Designing a minibinder for a Sphingobacterium relaxase domain

How can a small protein cover exposed leucine, methionine and tyrosine side chains while also satisfying the charged and polar groups around them? That is the problem posed by this site on the relaxase/mobilisation nuclease domain from Sphingobacterium. All structures and outcomes here are computed, and none is measured in a laboratory.

Target sequence: MIVKILSSAKSFGGVRYNTDKIQQDKGELVKAANFGALGAMTSLRPSDYINYLELQTSASKKIKNPQFHVAISCKGRSHSKEELTEIAEKWLKGMGYENQPYLLIFHKDTKNNHIHIVSTRVGRDGEKNQR

Starting binder, 90 residues: QARREPISEDAFLALHALGKRLPGTSVELRRDADGREFHVLTLFDEETGRVIARLYQKVDGDYRYIEIRKPGATLEDVRAEIARRARAEQ

Predicted starting complex, target first:
């Protein structure tokens, strides 16, 4: 099991990349958490999640690189989509992101199963997450 | 007359995020007389073109409100209208 925190970025281009994989049938959005009332609506598009993340991020001018993007991979198919989702959620809780808006995207386009986490380092009301 | 009331962060984020792509809306950055910047979503009546409401969130701050311009309308009416338009876009 390899956990890789990808480079911080100013924009949520990582969100777009991951959601484009879904449109190409190379990935699956397995969870969108803590998007409040947005998450309860139907007819959502990837841009709705991006806009929500960007708006929450605008609560702080101090955080220069707000994108939080993580890849968690296993060897081959040793872990299922469901197992990787559970691992990602436990890992996020340990990192203090349990209550942040986040997306989990499962990727199946390589020989190794992996899951991506996309969130913002900016907490609600502009507070920074530690990690 | 227009009526202002506070809205929660969740209400603003959800309504703005969804409303941004819906018909009869506009989004913009506005600056008030004191130089404060706001993210603004404007919801228009599709039949008349009149403003139903504007939703404001201060850039780099914890200040959010709705300005309801349609007489007799409530925040729940604005929520319902945005949800209705989102369903119609399926």
């Amino acid at each position: 099991m390899i956990v890789k925190i990808l480079s911080s970025a100013k924009s949520f281009g990582g969100v777009r990349y991951n959601t484009d994989k879904i449109q190409q049938d190379k990935g699956e959005l397995v969870k969108a958490a803590n998007f409040g009332a947005l998450g309860a609506m139907t007819s959502l598009r990837p841009s709705d999640y991006i806009n929500y993340l960007e708006l929450q991020t605008s609560a702080s001018k101090k955080i220069k690189n707000p994108q939080f993007h993580v890849a968690i991979s296993c060897k081959g198919r040793s872990h299922s989509k469901e197992e990787l989702t559970e691992i990602a959620e436990k890992w996020l809780k340990g990192m203090g992101y349990e209550n942040q808006p986040y997306l989990l995207i499962f990727h199946k386009d390589t020989k190794n199963n992996h899951i991506h986490i996309v969130s913002t380092r900016v907490g609600r009301d502009g507070e920074k997450n530690q990690r | 007359q227009a009526r202002r009331e506070p809205i929660s962060e969740d209400a603003f984020l959800a309504l703005h995020a969804l409303g941004k792509r819906l018909p009869g809306t506009s989004v913009e950055l506005r600056r008030d007389a004191d130089g404060r910047e706001f993210h603004v979503l404007t919801l228009f009546d599709e039949e008349t073109g009149r403003v139903i409401a504007r939703l404001y969130q201060k850039v780099d701050g914890d200040y959010r409100y709705i300005e309801i311009r349609k007489p007799g309308a409530t925040l729940e009416d604005v929520r319902a209208e945005i949800a209705r338009r989102a369903r119609a876009e399926q």

In the starting model, the binder's first helix lies across the site. Its Leu13, Ala14, His16, Ala17 and Leu18 cover a patch formed by target Ala37, Leu38, Met41, Asn51, Tyr52, Leu55 and Gln56, with binder Asp10 and Arg21 making polar contacts at either end. Each variant is built from the current lead, the best design so far, and compared with it. Mutations are always in the binder, and target residues are identified as such.

1. Does changing aspartate 10 to alanine and aspartate 60 to glutamate improve predicted recognition of the target? Result: No, predicted recognition is far worse. In the lead, Asp10 touches target Gly36 and hydrogen-bonds to the backbone of target Ala37, while Asp60 bonds to target Ser58 and Lys61. Alanine has no side-chain acceptor, and glutamate holds its carboxylate farther out. Either could matter, but the variant cannot be placed reliably on the target.

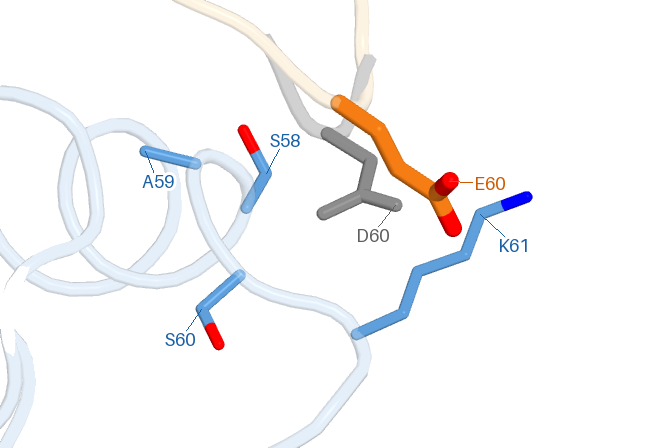
Aspartate 60 to glutamate, overlaid on the earlier pose near target Ser58, Ser60 and Lys61, with the old side chain gray, the new one orange and target residues blue. Each close-up shows one of several predicted models, with close polar atoms joined by dashes; only those that persist from model to model count as bonds in the text.

2. Is binding compromised by alanine 17 to histidine, aspartate 60 to glutamine and glycine 61 to isoleucine? Result: Yes, predicted binding is severely compromised. Ala17 nestles against target Asn51 and Tyr52, where a ring may not fit. The loop also loses Asp60's charge and the flexibility of Gly61, which only grazes target Ala59. No dependable arrangement emerges to separate these effects.

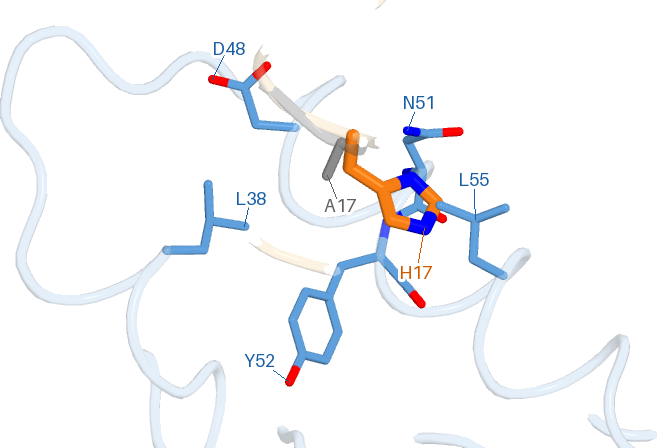
Alanine 17 to histidine, overlaid on the earlier pose near target Asn51, Tyr52 and Leu55.

3. Which is expected to bind more tightly, the current lead or a variant with phenylalanine 12 to tyrosine, alanine 14 to arginine and glutamine 90 to leucine? Result: The lead, by a wide margin. Phe12 just brushes target Leu55, Ala14 sits against target Ala37 and Leu38, and Gln90 hydrogen-bonds to target Ser43. A long, charged arginine seems ill suited to that nonpolar contact, and leucine lacks glutamine's amide. The variant's placement is uncertain, so both explanations are inferences.

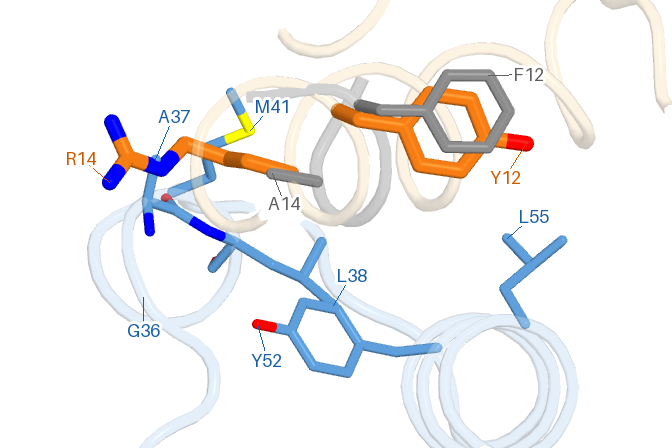
Alanine 14 to arginine and phenylalanine 12 to tyrosine, overlaid on the earlier pose near target Ala37, Leu38 and Leu55.

4. Do alanine 14 to leucine, alanine 17 to leucine and arginine 21 to leucine improve recognition? Result: No, predicted recognition worsens greatly. Arg21 forms a salt bridge with target Asp48 and a hydrogen bond to the backbone of target Ser43, and a leucine side chain can supply neither. Enlarging both alanines may also hold the helix away from the target. The added hydrophobic surface yields no credible complex.

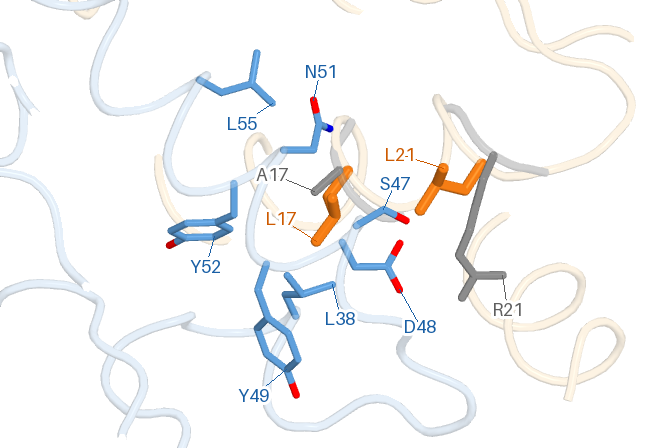
Alanine 17 to leucine and arginine 21 to leucine, overlaid on the earlier pose near target Asp48, Asn51 and Tyr52.

5. Does binding suffer with glutamate 9 to serine, phenylalanine 12 to histidine and arginine 21 to tyrosine? Result: Yes, it is predicted to suffer badly. Glu9 rests against target Arg124, close to the like charge of target Asp125. Serine removes that repulsion but shortens the side chain, histidine makes position 12 more polar, and tyrosine gives up Arg21's salt bridge. That last loss is a plausible cause, though the variant's contacts are unresolved.

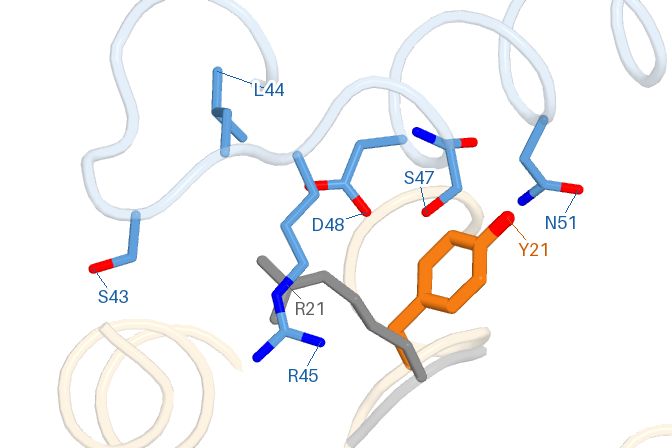
Arginine 21 to tyrosine, overlaid on the earlier pose near target Ser43, Arg45 and Asp48.

6. Between the current lead and a variant with phenylalanine 12 to leucine, alanine 14 to isoleucine and glutamine 57 to methionine, which should bind more tightly? Result: The prediction favors the lead. Gln57 hydrogen-bonds to target Ser58 and the backbone of target Leu55, which methionine is poorly equipped to do. Branched isoleucine may crowd target Ala37 and Leu38, while leucine trims a marginal contact at position 12. The modelled geometry is too doubtful to decide among these.

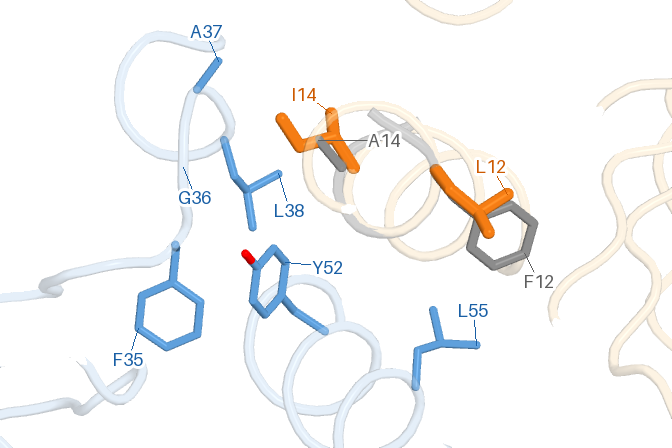
Alanine 14 to isoleucine and phenylalanine 12 to leucine, near target Ala37, Leu38 and Leu55.

7. Is the target better recognized with leucine 18 to alanine and glutamine 57 to tyrosine? Result: No, predicted recognition falls sharply. Leu18 makes a hydrophobic contact with target Met41 that a methyl group probably cannot reach, and tyrosine replaces the hydrogen-bonding amide of Gln57 with a bulky ring. With no trustworthy model of the complex, neither mutation can be singled out.

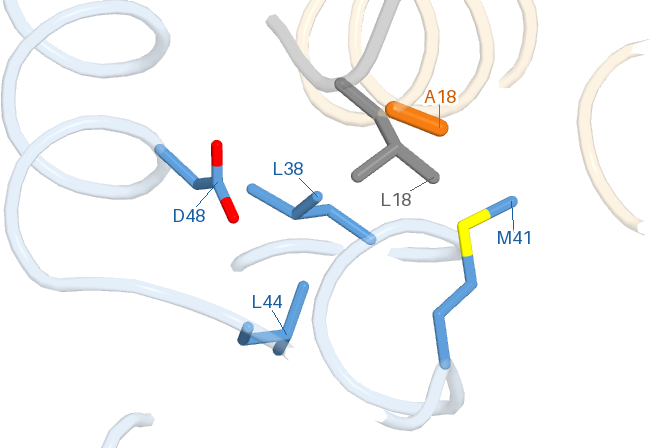
Leucine 18 to alanine, overlaid on the earlier pose near target Leu38, Met41 and Leu44.

8. Do alanine 11 to valine and serine 26 to alanine compromise binding? Result: No, they greatly strengthen predicted binding, and this variant becomes the current lead. Neither position makes a consistent contact with the target, before or after. Elsewhere, Glu9 gains a hydrogen bond to the backbone of target Asp125, and Asp10 gains one to target Tyr52. The pair may act through the binder's own packing, seating the helix differently.

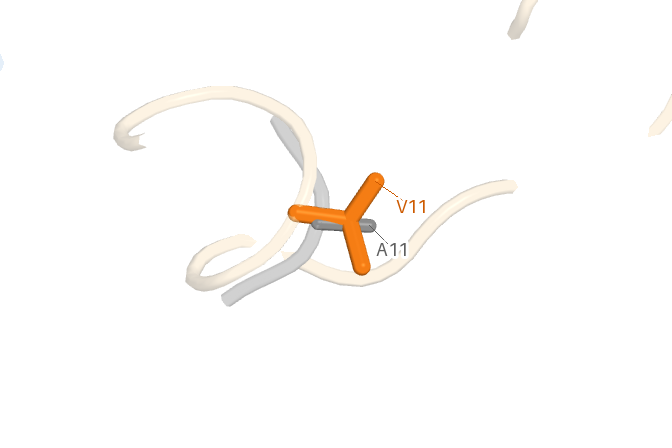
Alanine 11 to valine, with no target residue near enough to draw.

9. Which is expected to bind more tightly, the alanine 86 to methionine variant or the current lead? Result: The lead, by far. Ala86, in the second helix, grazes target Ser43, and methionine extends toward target Thr42, Leu44 and Asp48 without packing firmly. Leu18 trades target Leu44 for target Leu38 and Asp48, and Lys20 meets target Asn51. Extra bulk may disturb this largely polar edge, but the contacts do not explain so large a drop.

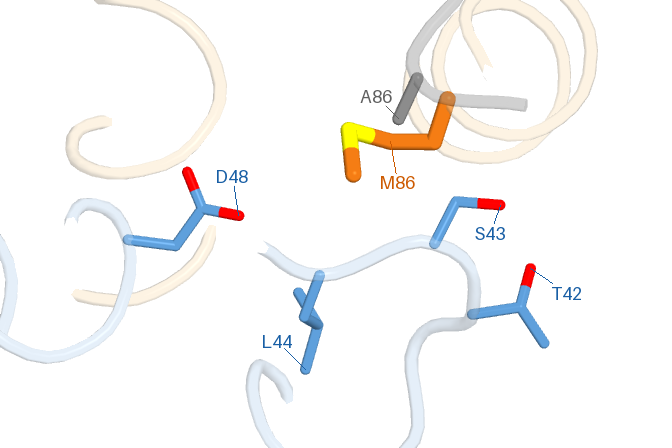
Alanine 86 to methionine, near target Thr42, Ser43, Leu44 and Asp48.

10. Does glutamine 57 to asparagine improve recognition? Result: No, predicted recognition is far worse. In the current lead, Gln57 only skims target Leu55 and Ser58, yet shortening it by one methylene leaves the binder without a convincing placement. Its reach or its role in the binder's strand may matter, since such light contacts hardly account for the loss.

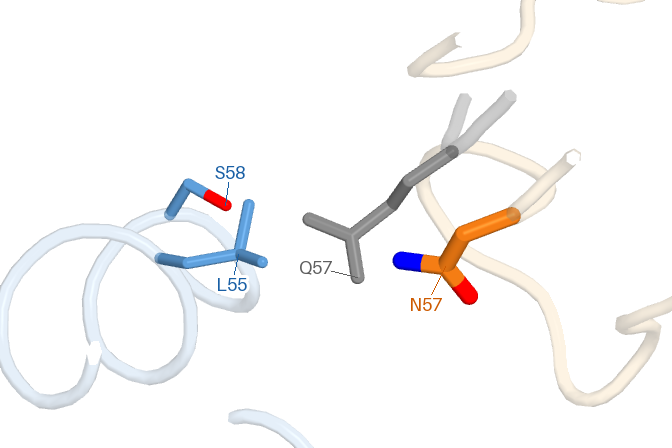
Glutamine 57 to asparagine, near target Leu55 and Ser58.

11. Is binding compromised by glutamate 9 to glutamine? Result: No, predicted binding strengthens, and the variant becomes the current lead. Glu9 bonds to the backbone of target Asp125 but brings two negative charges close together. Gln9 keeps the packing against target Arg124 and hydrogen-bonds to that residue's backbone instead. Removing the repulsion while preserving side-chain length probably explains the gain.

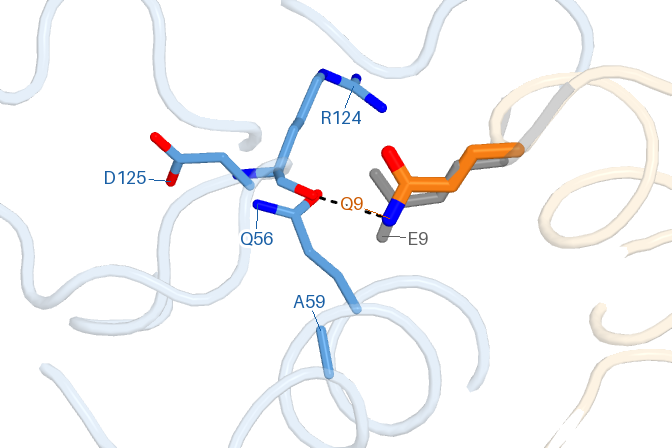
Glutamate 9 to glutamine, near target Arg124 and Asp125.

12. Which should bind more tightly, the current lead or a variant with alanine 17 to glutamate and glutamate 89 to lysine? Result: The lead is strongly favored in the prediction. Ala17 lies against target Asn51 and Tyr52, close enough for its backbone to bond to the former, and Glu89's backbone bonds to target Arg45. Glutamate could bring bulk and like charge near target Asp48, and lysine could repel target Arg45. The variant gives no reliable structure to test either idea.

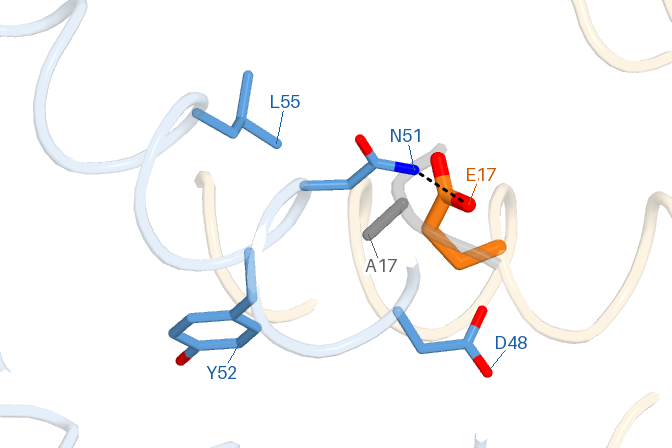
Alanine 17 to glutamate, near target Asp48, Asn51 and Tyr52.

13. Does recognition improve with alanine 14 to methionine and alanine 17 to phenylalanine? Result: No, it is predicted to worsen greatly. Both alanines already touch the target, at its Ala37 and Leu38 and its Asn51 and Tyr52 respectively. The replacements suit a hydrophobic surface chemically but probably lack room, and the binder finds no well-defined seat.

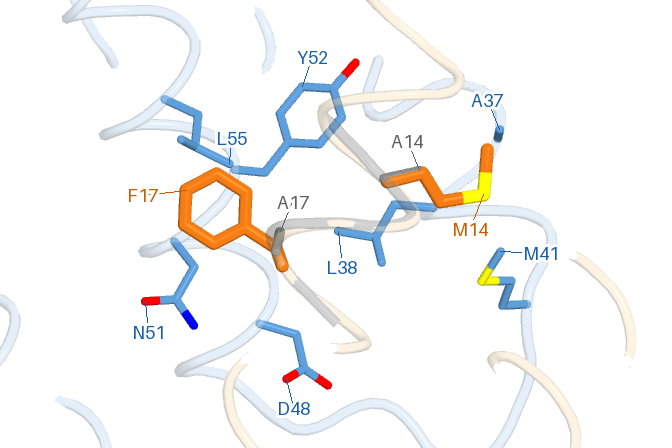
Alanine 17 to phenylalanine and alanine 14 to methionine, overlaid on the earlier pose near target Leu38, Asn51 and Tyr52.

14. Does alanine 17 to threonine compromise binding? Result: Yes, predicted binding weakens. Thr17 contacts target Leu38 and Asp48, giving up alanine's packing on target Asn51 and Tyr52 and its backbone hydrogen bond. Leu18 shifts from target Leu44 to Leu38, and Gln57 regains its two hydrogen bonds, while Glu89 loses its bond to target Arg45. This single mutation suggests that even modest bulk at position 17 displaces the helix.

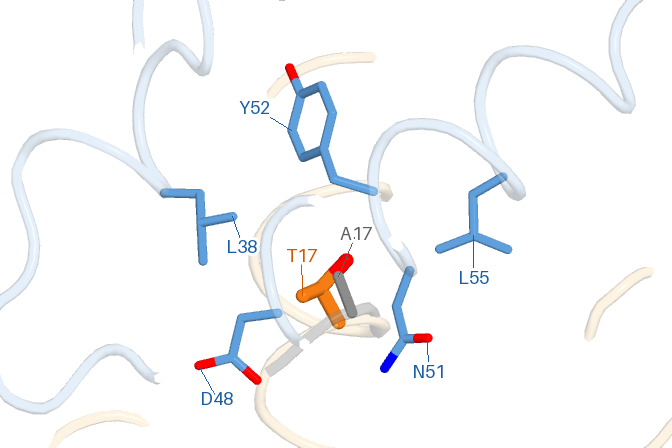
Alanine 17 to threonine, near target Leu38, Asp48, Asn51 and Tyr52.

15. Which is expected to bind more tightly, the current lead or a variant with leucine 41 to valine, tyrosine 63 to glutamate and glutamate 89 to glutamine? Result: The variant, which becomes the current lead. Binder positions 41 and 63 make no lasting target contact, and Gln89 merely brushes target Arg45 where Glu89 had a backbone hydrogen bond. Leu18 leaves target Leu44 for Leu38 and Met41, and Lys20 reaches target Asn51. Similar shifts accompany losses in variants 9 and 14, so the contacts do not settle why this combination helps.

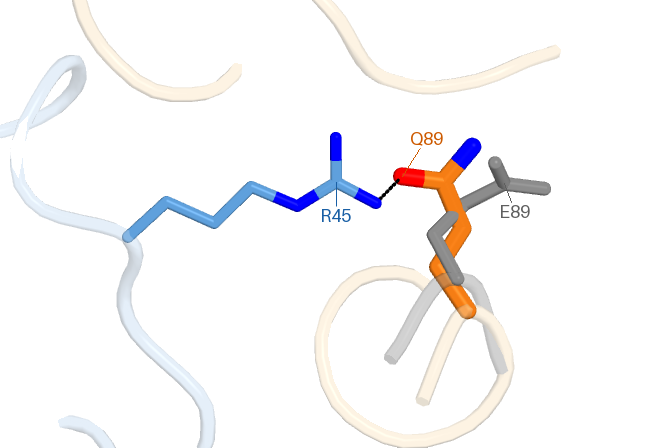
Glutamate 89 to glutamine, near target Arg45.

16. Does arginine 79 to valine improve recognition? Result: No, predicted recognition is essentially unchanged, and the mutation is not kept. A faint contact with target Ala37 gives way to an equally faint one with target Met41. Ala83 gains packing on target Met41 while Arg21 loses its bond to the backbone of target Ser43, changes that may offset each other.

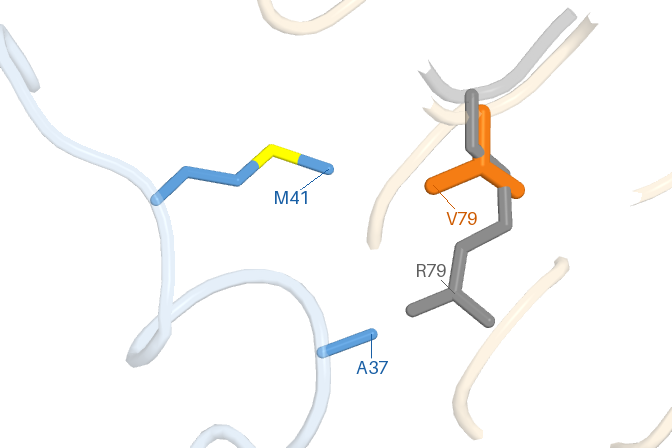
Arginine 79 to valine, near target Ala37 and Met41.

17. Is binding compromised by lysine 58 to serine and arginine 69 to tyrosine? Result: Yes, predicted binding is weaker. Neither binder position engages the target consistently in either design. Two positive charges disappear, from a strand and a loop, but the interface offers no explanation for the loss.

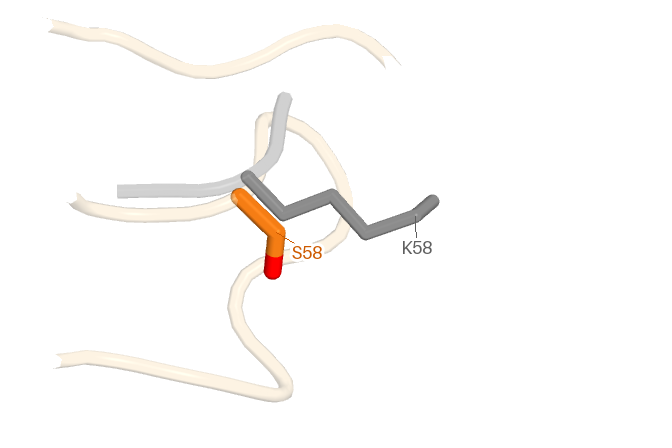
Lysine 58 to serine, with no target residue in drawing range.

18. Which should bind more tightly, the current lead or a variant with only lysine 58 to serine? Result: Neither, as they look equivalent in the prediction, and the lead stays. Serine, like lysine, has no regular contact with the target here. The loss in variant 17 therefore probably comes from arginine 69 to tyrosine, alone or in combination.

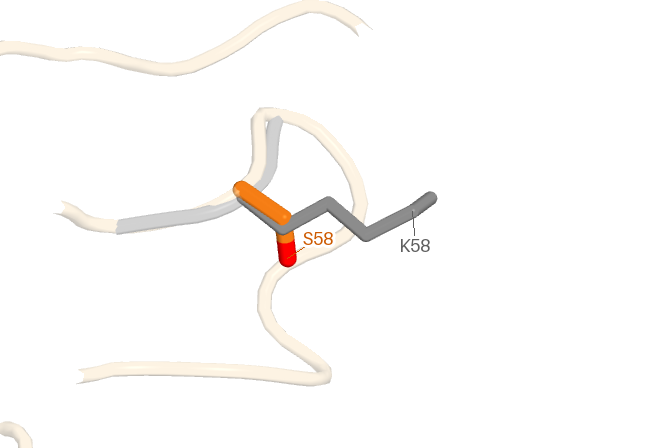
Lysine 58 to serine, shown without target residues because none is close enough.

19. Do leucine 29 to arginine and alanine 73 to valine improve recognition? Result: No, predicted recognition worsens. Neither position holds a target contact before or after, although Gln89 gains a backbone hydrogen bond to target Arg45. A charge in place of a strand leucine might unsettle the binder's fold, but the contacts leave the result unexplained.

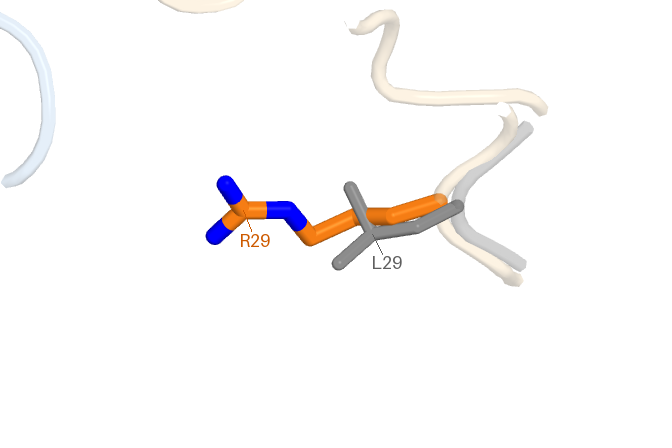
Leucine 29 to arginine, with no target residue nearby to draw.

The best design overall is variant 15, which has a confidently modelled interface and far better predicted binding than the start. It carries alanine 11 to valine, serine 26 to alanine, glutamate 9 to glutamine, leucine 41 to valine, tyrosine 63 to glutamate and glutamate 89 to glutamine.

Final binder: QARREPISQDVFLALHALGKRLPGTAVELRRDADGREFHVVTLFDEETGRVIARLYQKVDGDERYIEIRKPGATLEDVRAEIARRARAQQ

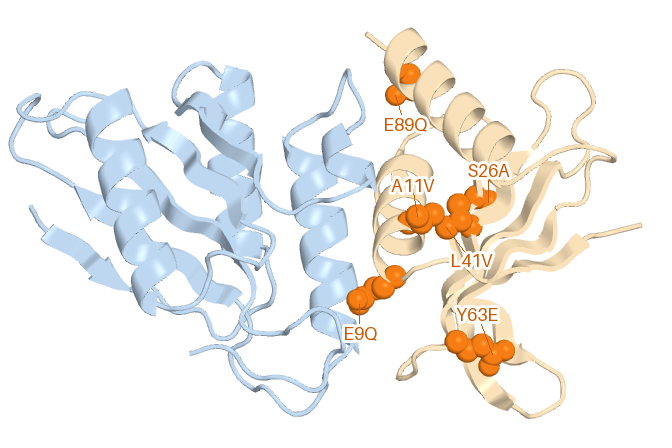
The whole final complex, with the target pale blue, the binder pale orange and side chains that differ from the start as orange spheres.

The predictions favor a closely seated helix with a largely hydrophobic center. Binder Leu13 covers target Tyr52, Leu55 and Gln56, Leu18 covers target Leu38 and Met41, and Phe12, His16 and His39 surround target Leu55. Small side chains appear to suit positions 14 and 17. Every larger replacement fares worse, although only threonine at 17 is tested alone.

Around that center, the models favor matched polar groups. Binder Asp10 bonds to target Tyr52 and the backbone of target Ala37, Arg21 pairs with target Asp48, and Gln90 bonds to target Ser43, though these three are only ever replaced alongside other mutations. Neutral glutamine is preferred to glutamate at position 9, near target Asp125. Positions off the interface can also help, as Val11 and Ala26 do together. The predictions argue against shortening Gln57, placing methionine at position 86, and trading polar contacts or snug alanines for hydrophobic bulk.